# Fitting a minibinder to the MPN domain of a UPF0758 protein

How can one small protein satisfy a surface that is both oily and charged? This site, on the MPN domain of a UPF0758 protein from *Rhodobacter capsulatus*, mixes aliphatic and aromatic side chains with acids and bases. A binder must cover the nonpolar groups without leaving polar ones cut off from both water and a partner.

Target sequence: VLSSWQALLDYCHTAMAHRPTEQFRVLFLDRKNLLIADEEQARGTVDHVPVYPREVVKRALELDASALILVHNHPSGDPTPSQADIAMTDQIRHAAEALGLVLHDHLVIGKGRELSFRAEGLL

Starting binder, 68 residues: QLTEERRFYRARTRVIVLNAKAVKRGPDKPFALETFRDEDGRFMFRLTTGDDVQELTLEEVEEALEQQ

Backbone model:
């Protein structure tokens, strides 16, 4: 039986060939950080229309999630978050925390690069 | 130039995201992930699949992720 470590190493080599779409996604996680659901947001999420924090946290509660990760693509290839990205993330964090959910991170995907809000001190 | 704490958060997010992709695509079993600090204050990752438990340092996880 392969160890968890070996499985991670093997997956890293194969998984990096496919990049996320140009949409906003929410990863809903349990307390052990296992994926419950990976859901794309409805239209309007990337084109200056903010994601609706109420709908994100409503969905988290329906799924009995404990934590969230936000994943967002920039078609330009530059993962630098916009001011709108920062404001939206803060709104989701506030709503989530009020309901006992944890927003682990927001990952912005560019071309060959990504940015973690937590790693950049934005969360 | 990231602090150790910020490197930890980046690594944790990457591991969670890759594990989620494995659930959706791969034949490999997903693992539970816990994180903690050891007795010396170092960031640790605990990966669990069934009865198999493996504990890794931040540096070991970063190496597996090929240094980003």
């Amino acid at each position: 039986v392969l160890s968890s470590w070996q499985a991670l190493l093997d997956y890293c080599h194969t998984a990096m060939a496919h990049r996320p779409t140009e949409q906003f996604r929410v990863l809903f996680l349990d307390r052990k950080n296992l994926l419950i659901a990976d859901e794309e947001q409805a239209r309007g999420t990337v084109d200056h229309v903010p994601v609706y924090p109420r709908e994100v946290v409503k969905r988290a509660l329906e799924l009995d999630a404990s934590a969230l990760i936000l994943v967002h693509n920039h078609p330009s290839g530059d993962p630098t978050p916009s001011q709108a990205d920062i404001a939206m993330t803060d709104q989701i964090r506030h709503a989530a925390e009020a309901l006992g959910l944890v927003l682990h991170d927001h990952l912005v995907i560019g071309k060959g690069r990504e940015l973690s809000f937590r790693a950049e001190g934005l969360l | 130039q990231l602090t150790e704490e910020r490197r930890f958060y980046r690594a944790r997010t990457r591991v969670i995201v890759l594990n989620a992709k494995a659930v959706k695509r791969g034949p490999d079993k997903p693992f539970a992930l816990e994180t903690f600090r050891d007795e010396d204050g170092r960031f640790m990752f605990r990966l669990t699949t069934g009865d198999d438990v493996q504990e890794l340092t931040l540096e070991e996880v970063e190496e597996a992720l090929e240094q980003q």

All structures and changes in binding described here come from computation, not measurement. Substitutions always refer to the binder. Each variant is built on and compared with the working design, the best one so far.

## The first helix and its supporting elements

Q: What happens when the starting binder takes K21L/A64R, one substitution in each helix?

A: The calculation favors the pair, which enters the working design. The pose shifts: position 21 moves from target Tyr11 to Leu8, and position 64 from target Trp5 to Leu2. Binder Arg14 now reaches target Trp5, although some other contacts lapse. Leucine plausibly suits its nonpolar neighbor better than lysine would, but neither substitution can be credited alone.

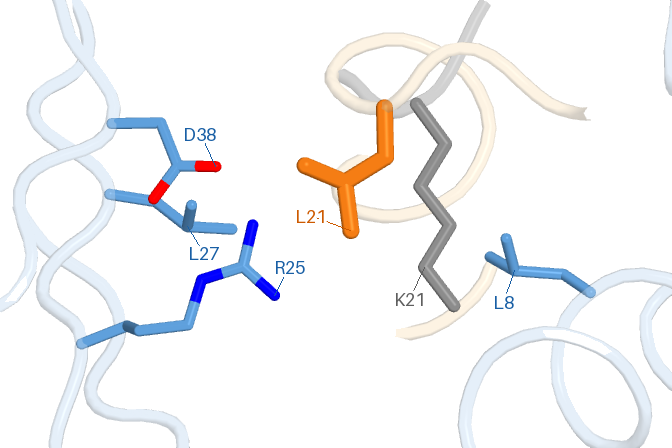
K21L near target Leu8, Arg25, Leu27 and Asp38, with the old binder laid onto the new pose, the old side chain gray, the new one orange and target residues blue. Throughout, dashed lines are the polar contacts of just the one model drawn; some don't hold up in repeat predictions, and the text doesn't count them.

Q: How does R12E/F31L, in the first helix and the following loop, compare?

A: It is disfavored. Glutamate removes a like-charge pairing with target Arg118, but only grazes target His104, against which binder Arg12 rested. In the loop, Phe31 covers target Val1 and Leu2, whereas leucine keeps only Val1. The lost packing may outweigh any electrostatic relief.

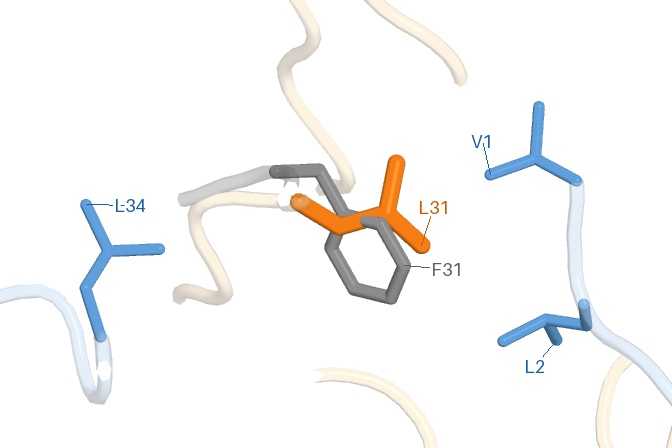
F31L with target Val1, Leu2 and Leu34.

Q: What follows from R6L/R14Y/A22M, all in the first helix?

A: The calculation strongly disfavors them. Leu6 keeps the contact with target Ala119, and Met22 merely brushes target Leu8. Tyr14 meets target Leu107 and hydrogen-bonds to Glu114, but gives up arginine's salt bridge to that acid and its contact with target Trp5. That exchange is a plausible cost.

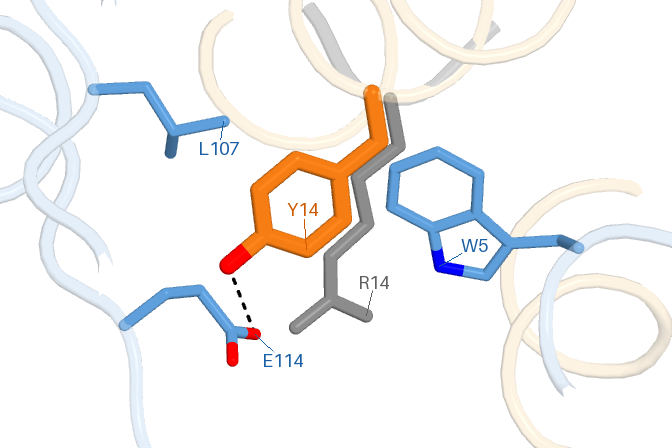
R14Y with target Trp5, Leu107 and Glu114.

Q: What about Y9F/P30F/L33M, spread over helix, loop and strand?

A: This set is heavily disfavored, and the contacts do not explain why. Phe9 still lies against target Arg118, Phe30 makes fuller contact with target Leu34, and Met33 retains the backbone hydrogen bonds to target Lys32 and Asn33. Losing proline's rigidity or tyrosine's hydroxyl could matter.

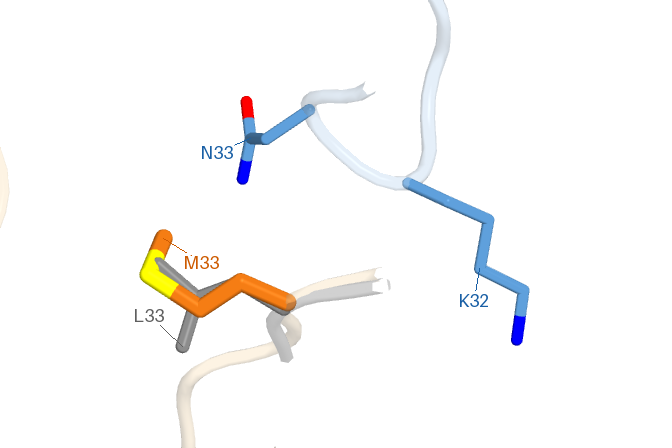
L33M with target Lys32 and Asn33.

Q: How does the binder fare with L33I/L65E, in the first strand and second helix?

A: The variant is disfavored by the calculation. Ile33 preserves the backbone bonds to target Lys32 and Asn33. Binder Leu65, however, lies against target Trp5 and shares a backbone hydrogen bond with it, and glutamate holds neither interaction. A carboxylate is probably a poor cover for the indole ring.

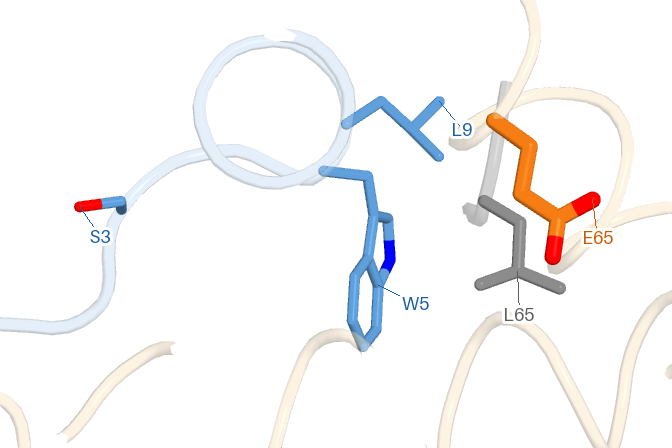
L65E with target Ser3, Trp5 and Leu9.

Q: What is the effect of R14T/V15I/N19H, midway along the first helix?

A: They are strongly disfavored. None of the new residues holds a lasting contact. Position 14 loses target Trp5 and Glu114, position 15 loses target Leu2, and position 19 loses its faint touch on target Asn33 and Leu34. Threonine is short and uncharged, so it seems unable to take over either of arginine's roles.

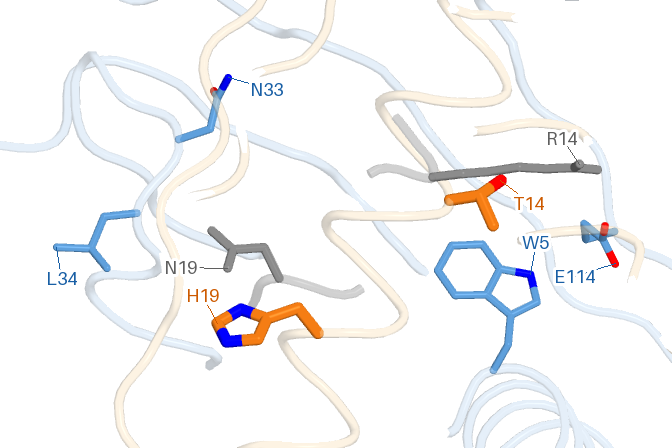
R14T and N19H with target Trp5, Asn33, Leu34 and Glu114.

## The two ends of the first helix

Q: What comes of R6G/L21A, which shrinks a side chain toward each end?

A: The calculation favors this variant, and both substitutions are carried forward. Gly6 and Ala21 only skim target Ala119 and Leu8, which their predecessors covered. Meanwhile binder Tyr9 gains target Ala119 as binder Arg10 loses it, and binder Arg12 hydrogen-bonds to the backbone of target His104. Removing bulk may let the helix settle more comfortably.

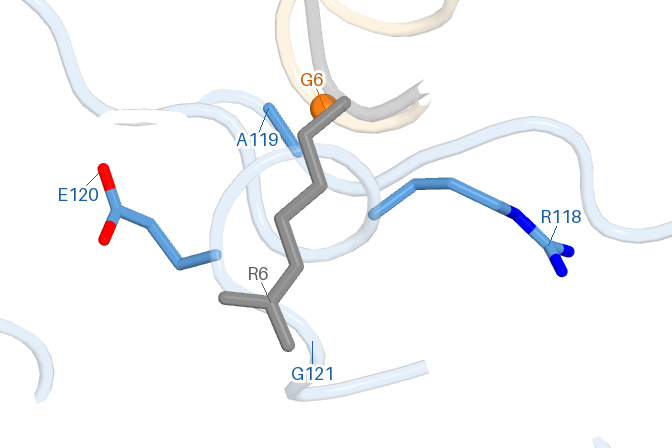
R6G with target Arg118, Ala119, Glu120 and Gly121.

Q: Where does R10H/K24E/L33A leave the design?

A: It is sharply disfavored. Binder Lys24 touches target Leu35 and forms a salt bridge with Asp38, whereas glutamate puts a like charge beside that acid. His10 hydrogen-bonds to target Glu114, but binder Arg14 loses its salt bridge there. Ala33 keeps the backbone bonds. Repulsion and lost ion pairs are the likely costs.

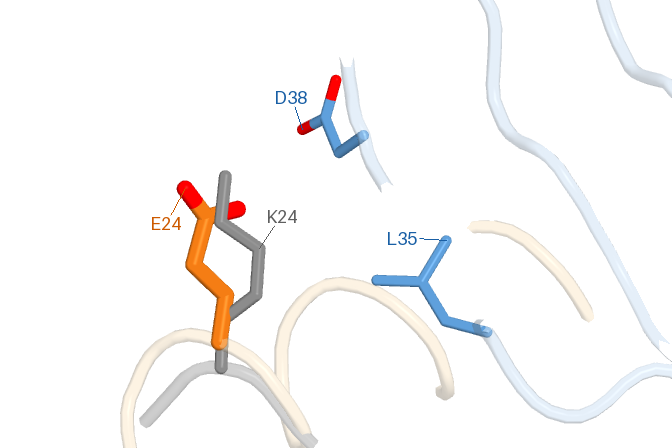
K24E with target Leu35 and Asp38.

Q: What results from Y9L/T13A, one helical turn apart?

A: The calculation disfavors it severely and cannot place the binder reliably. In the working design, Tyr9 covers target Arg118 and Ala119, while Thr13 hydrogen-bonds to target Asp105 and touches Leu107. Threonine suits that mixed patch by offering both a hydroxyl and a methyl group. One or both residues may anchor the helix.

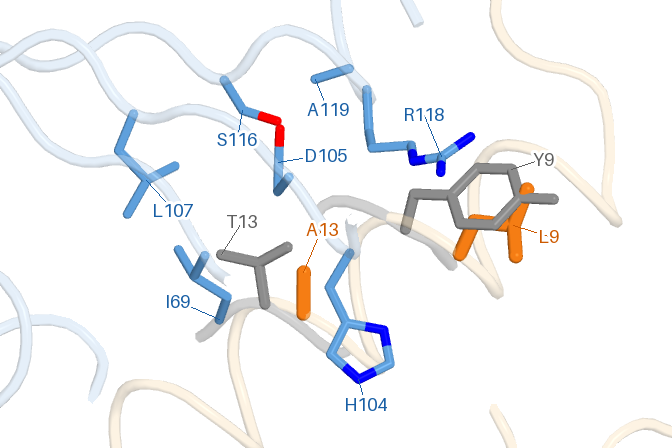
T13A and Y9L with target Ile69, His104, Asp105, Leu107, Ser116, Arg118 and Ala119.

Q: What if R25A/R64A removes an arginine from each helix?

A: The pair is disfavored. Binder Arg25 only grazes target Leu2 and Leu8, and Arg64 has no persistent contact at this stage, so little is lost directly. Binder Val17 does lose target Trp5, but other contacts appear, and the cause remains unclear.

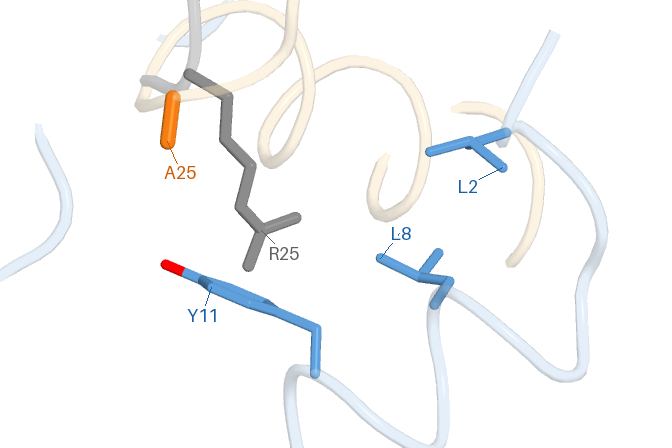
R25A with target Leu2, Leu8 and Tyr11.

## The nonpolar patch and its rim

Q: How is R10K/L18F, both in the first helix, judged?

A: It is strongly disfavored. Lys10 stays as marginal as arginine was. Phe18 keeps leucine's contacts with target Trp5 and Leu8 and adds Ser4, but binder Val17 loses target Trp5 and binder Tyr9 loses target Ala119. The larger ring may nudge the helix out of position.

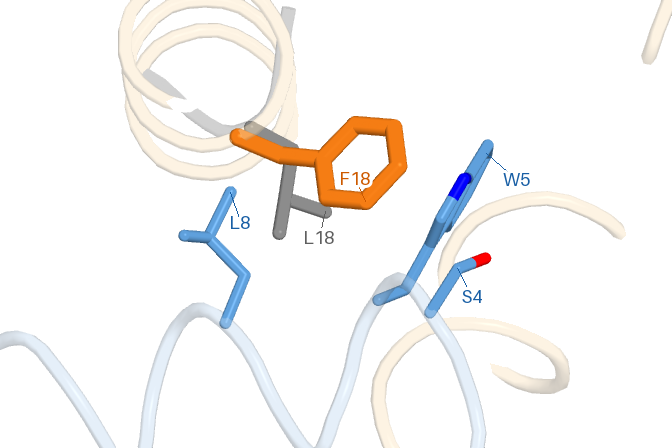
L18F with target Ser4, Trp5 and Leu8.

Q: What happens when R14M/R25F makes two charged helix positions nonpolar?

A: The calculation disfavors the change. Met14 touches target Leu9, Leu107 and Glu114 but gives up Trp5 and the salt bridge, while Phe25 meets target Tyr11. Binder Arg10 takes over the pairing with target Glu114, which may soften the loss without making up for it.

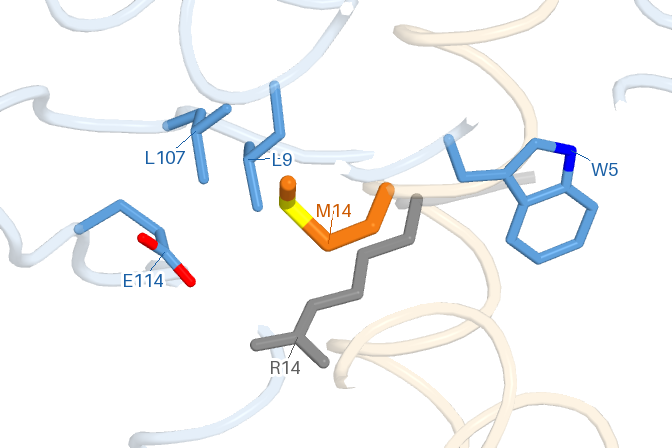
R14M with target Trp5, Leu9, Leu107 and Glu114.

Q: And K24L/R25Q, at the far end of that helix?

A: These substitutions are disfavored. Leu24 lies against target Tyr11, Leu35 and Asp38. It loses lysine's salt bridge to Asp38, but also escapes the like charge of target Arg25. Gln25 hardly reaches target Tyr11, and binder Val17 shifts from target Trp5 to Leu8. Which substitution causes the setback is unresolved.

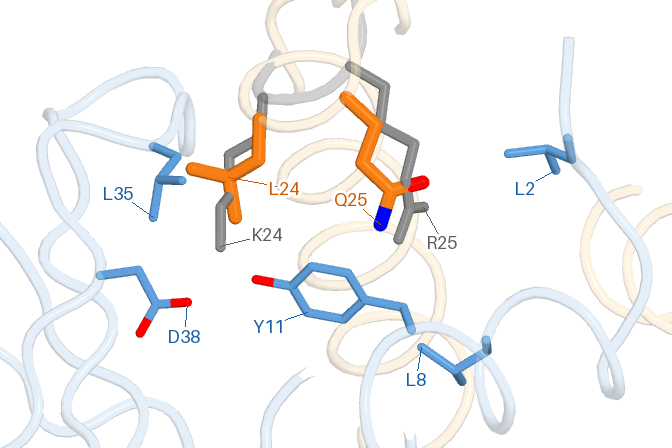
K24L and R25Q with target Leu2, Leu8, Tyr11, Leu35 and Asp38.

Q: What does V17F/K24A/R64A, spanning both helices, do?

A: It is heavily disfavored. Phe17 trades target Trp5 for Leu8, Tyr11, Cys12, Leu27, Val71 and Leu107, yet binder Leu18 loses target Trp5 and binder Tyr9 loses target Ala119. Ala24 meets target Tyr11 but abandons Leu35 and Asp38, while Ala64 touches target Leu2. The rigid ring may fill the patch at its neighbors' expense, though the alanines could also contribute.

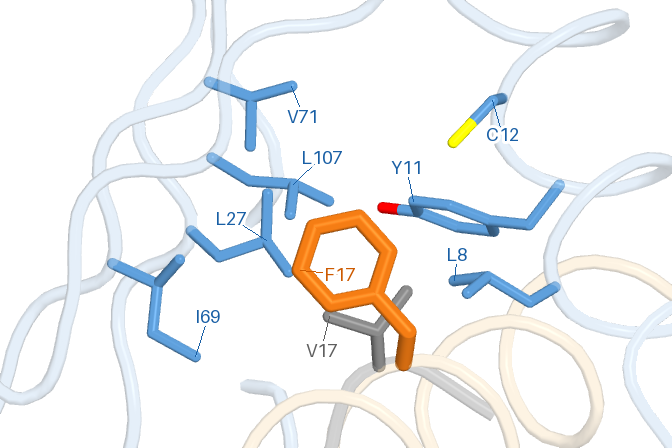
V17F with target Leu8, Tyr11, Cys12, Leu27, Ile69, Val71 and Leu107.

Q: What about V17M/N19S/K24L, all in the first helix?

A: The calculation favors this set, and all three join the working design. Met17 keeps target Trp5 while extending to Leu27, Val71 and Leu107, as a flexible nonpolar chain can. Ser19 remains peripheral, and Leu24 rests on target Leu35 and Asp38 without a salt bridge. Since K24L also appears in a disfavored variant, methionine is an attractive explanation, but it is never tested alone.

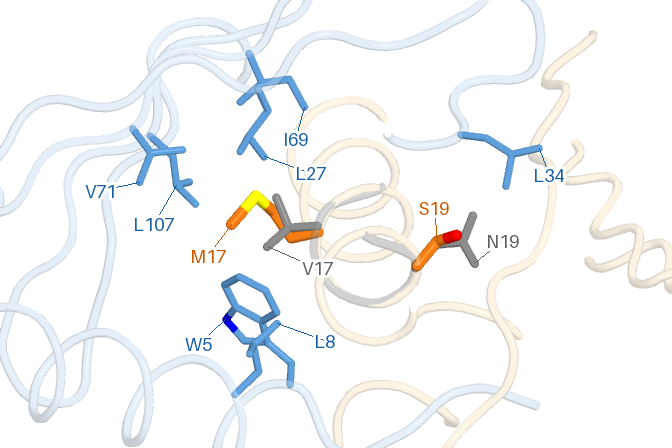
V17M and N19S with target Trp5, Leu8, Leu27, Leu34, Ile69, Val71 and Leu107.

## Around the target's N-terminus

Q: How does L18I/L47A, in the first helix and second strand, fare?

A: It is strongly disfavored. Ile18 keeps target Leu8 and exchanges Ser3 for Trp5, while Ala47 gives up leucine's contact with target Leu2. Binder Met17 also loses target Val71, and binder Tyr9 loses target Ala119. Branching close to the helix backbone and reduced cover for target Leu2 could each be responsible.

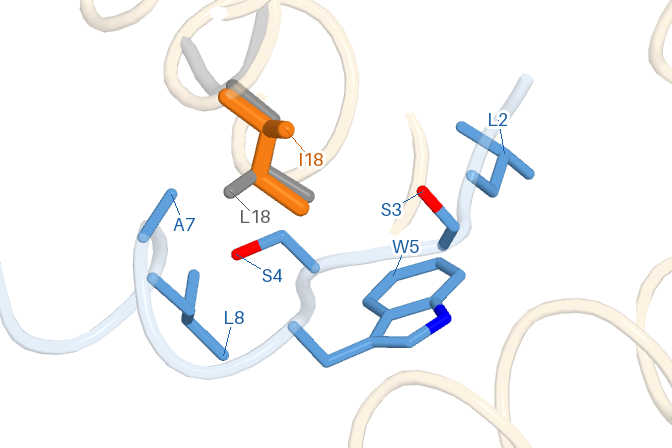
L18I with target Leu2, Ser3, Ser4, Trp5, Ala7 and Leu8.

Q: What follows from R14K/F31L/V61G, in the two helices and the loop?

A: The calculation disfavors it by a wide margin. Lys14 touches target Trp5 and Leu8 but makes no salt bridge with Glu114, despite its charge. Leu31 contacts target Val1 instead of Leu2, which binder positions 15 and 61 also cease to touch. Binder Thr13 loses target Leu107. Glycine may additionally loosen the second helix.

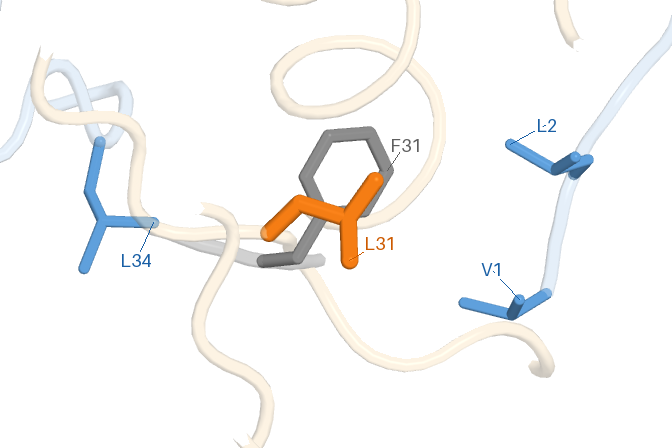
F31L with target Val1, Leu2 and Leu34.

## What the target wants

The best design overall carries R6G/V17M/N19S/K21A/K24L/A64R. The calculation strongly favors it over the start and models its interface with confidence.

Final binder: QLTEEGRFYRARTRVIMLSAAAVLRGPDKPFALETFRDEDGRFMFRLTTGDDVQELTLEEVEERLEQQ

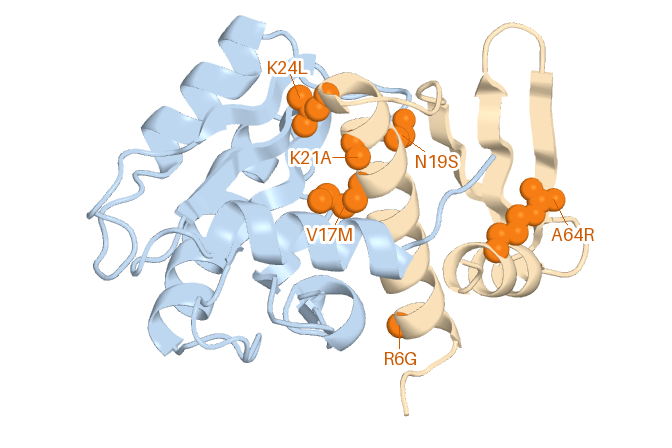
The whole final complex, with the target pale blue, the binder pale orange and side chains that differ from the start as orange spheres.

The predictions favor a helix that matches each polar group while covering the nonpolar surface between them. Binder Tyr9 lies over target Arg118 and Ala119, Arg12 bonds to the backbone of target His104, and Thr13 offers its hydroxyl to target Asp105. Binder Arg14 serves both target Trp5 and Glu114, and every variant replacing it is disfavored.

In the center, the preferred design has flexible methionine at 17, reaching target Leu27, Val71 and Leu107, with binder Ile16 and Leu18 alongside. Small residues are accepted at 6 and 21, and leucine can stand at 24 beside target Leu35. Binder Val15, Phe31 and Leu47 cover target Leu2, binder Leu65 covers target Trp5, and the backbone of binder Leu33 bonds to target Lys32 and Asn33.

The predictions argue against acids facing target Asp38 or Trp5, aromatic bulk at 17 or 18, replacing binder Tyr9 and Thr13 together, and uncovering target Leu2. Because substitutions always come in groups, these preferences are inferences about individual positions.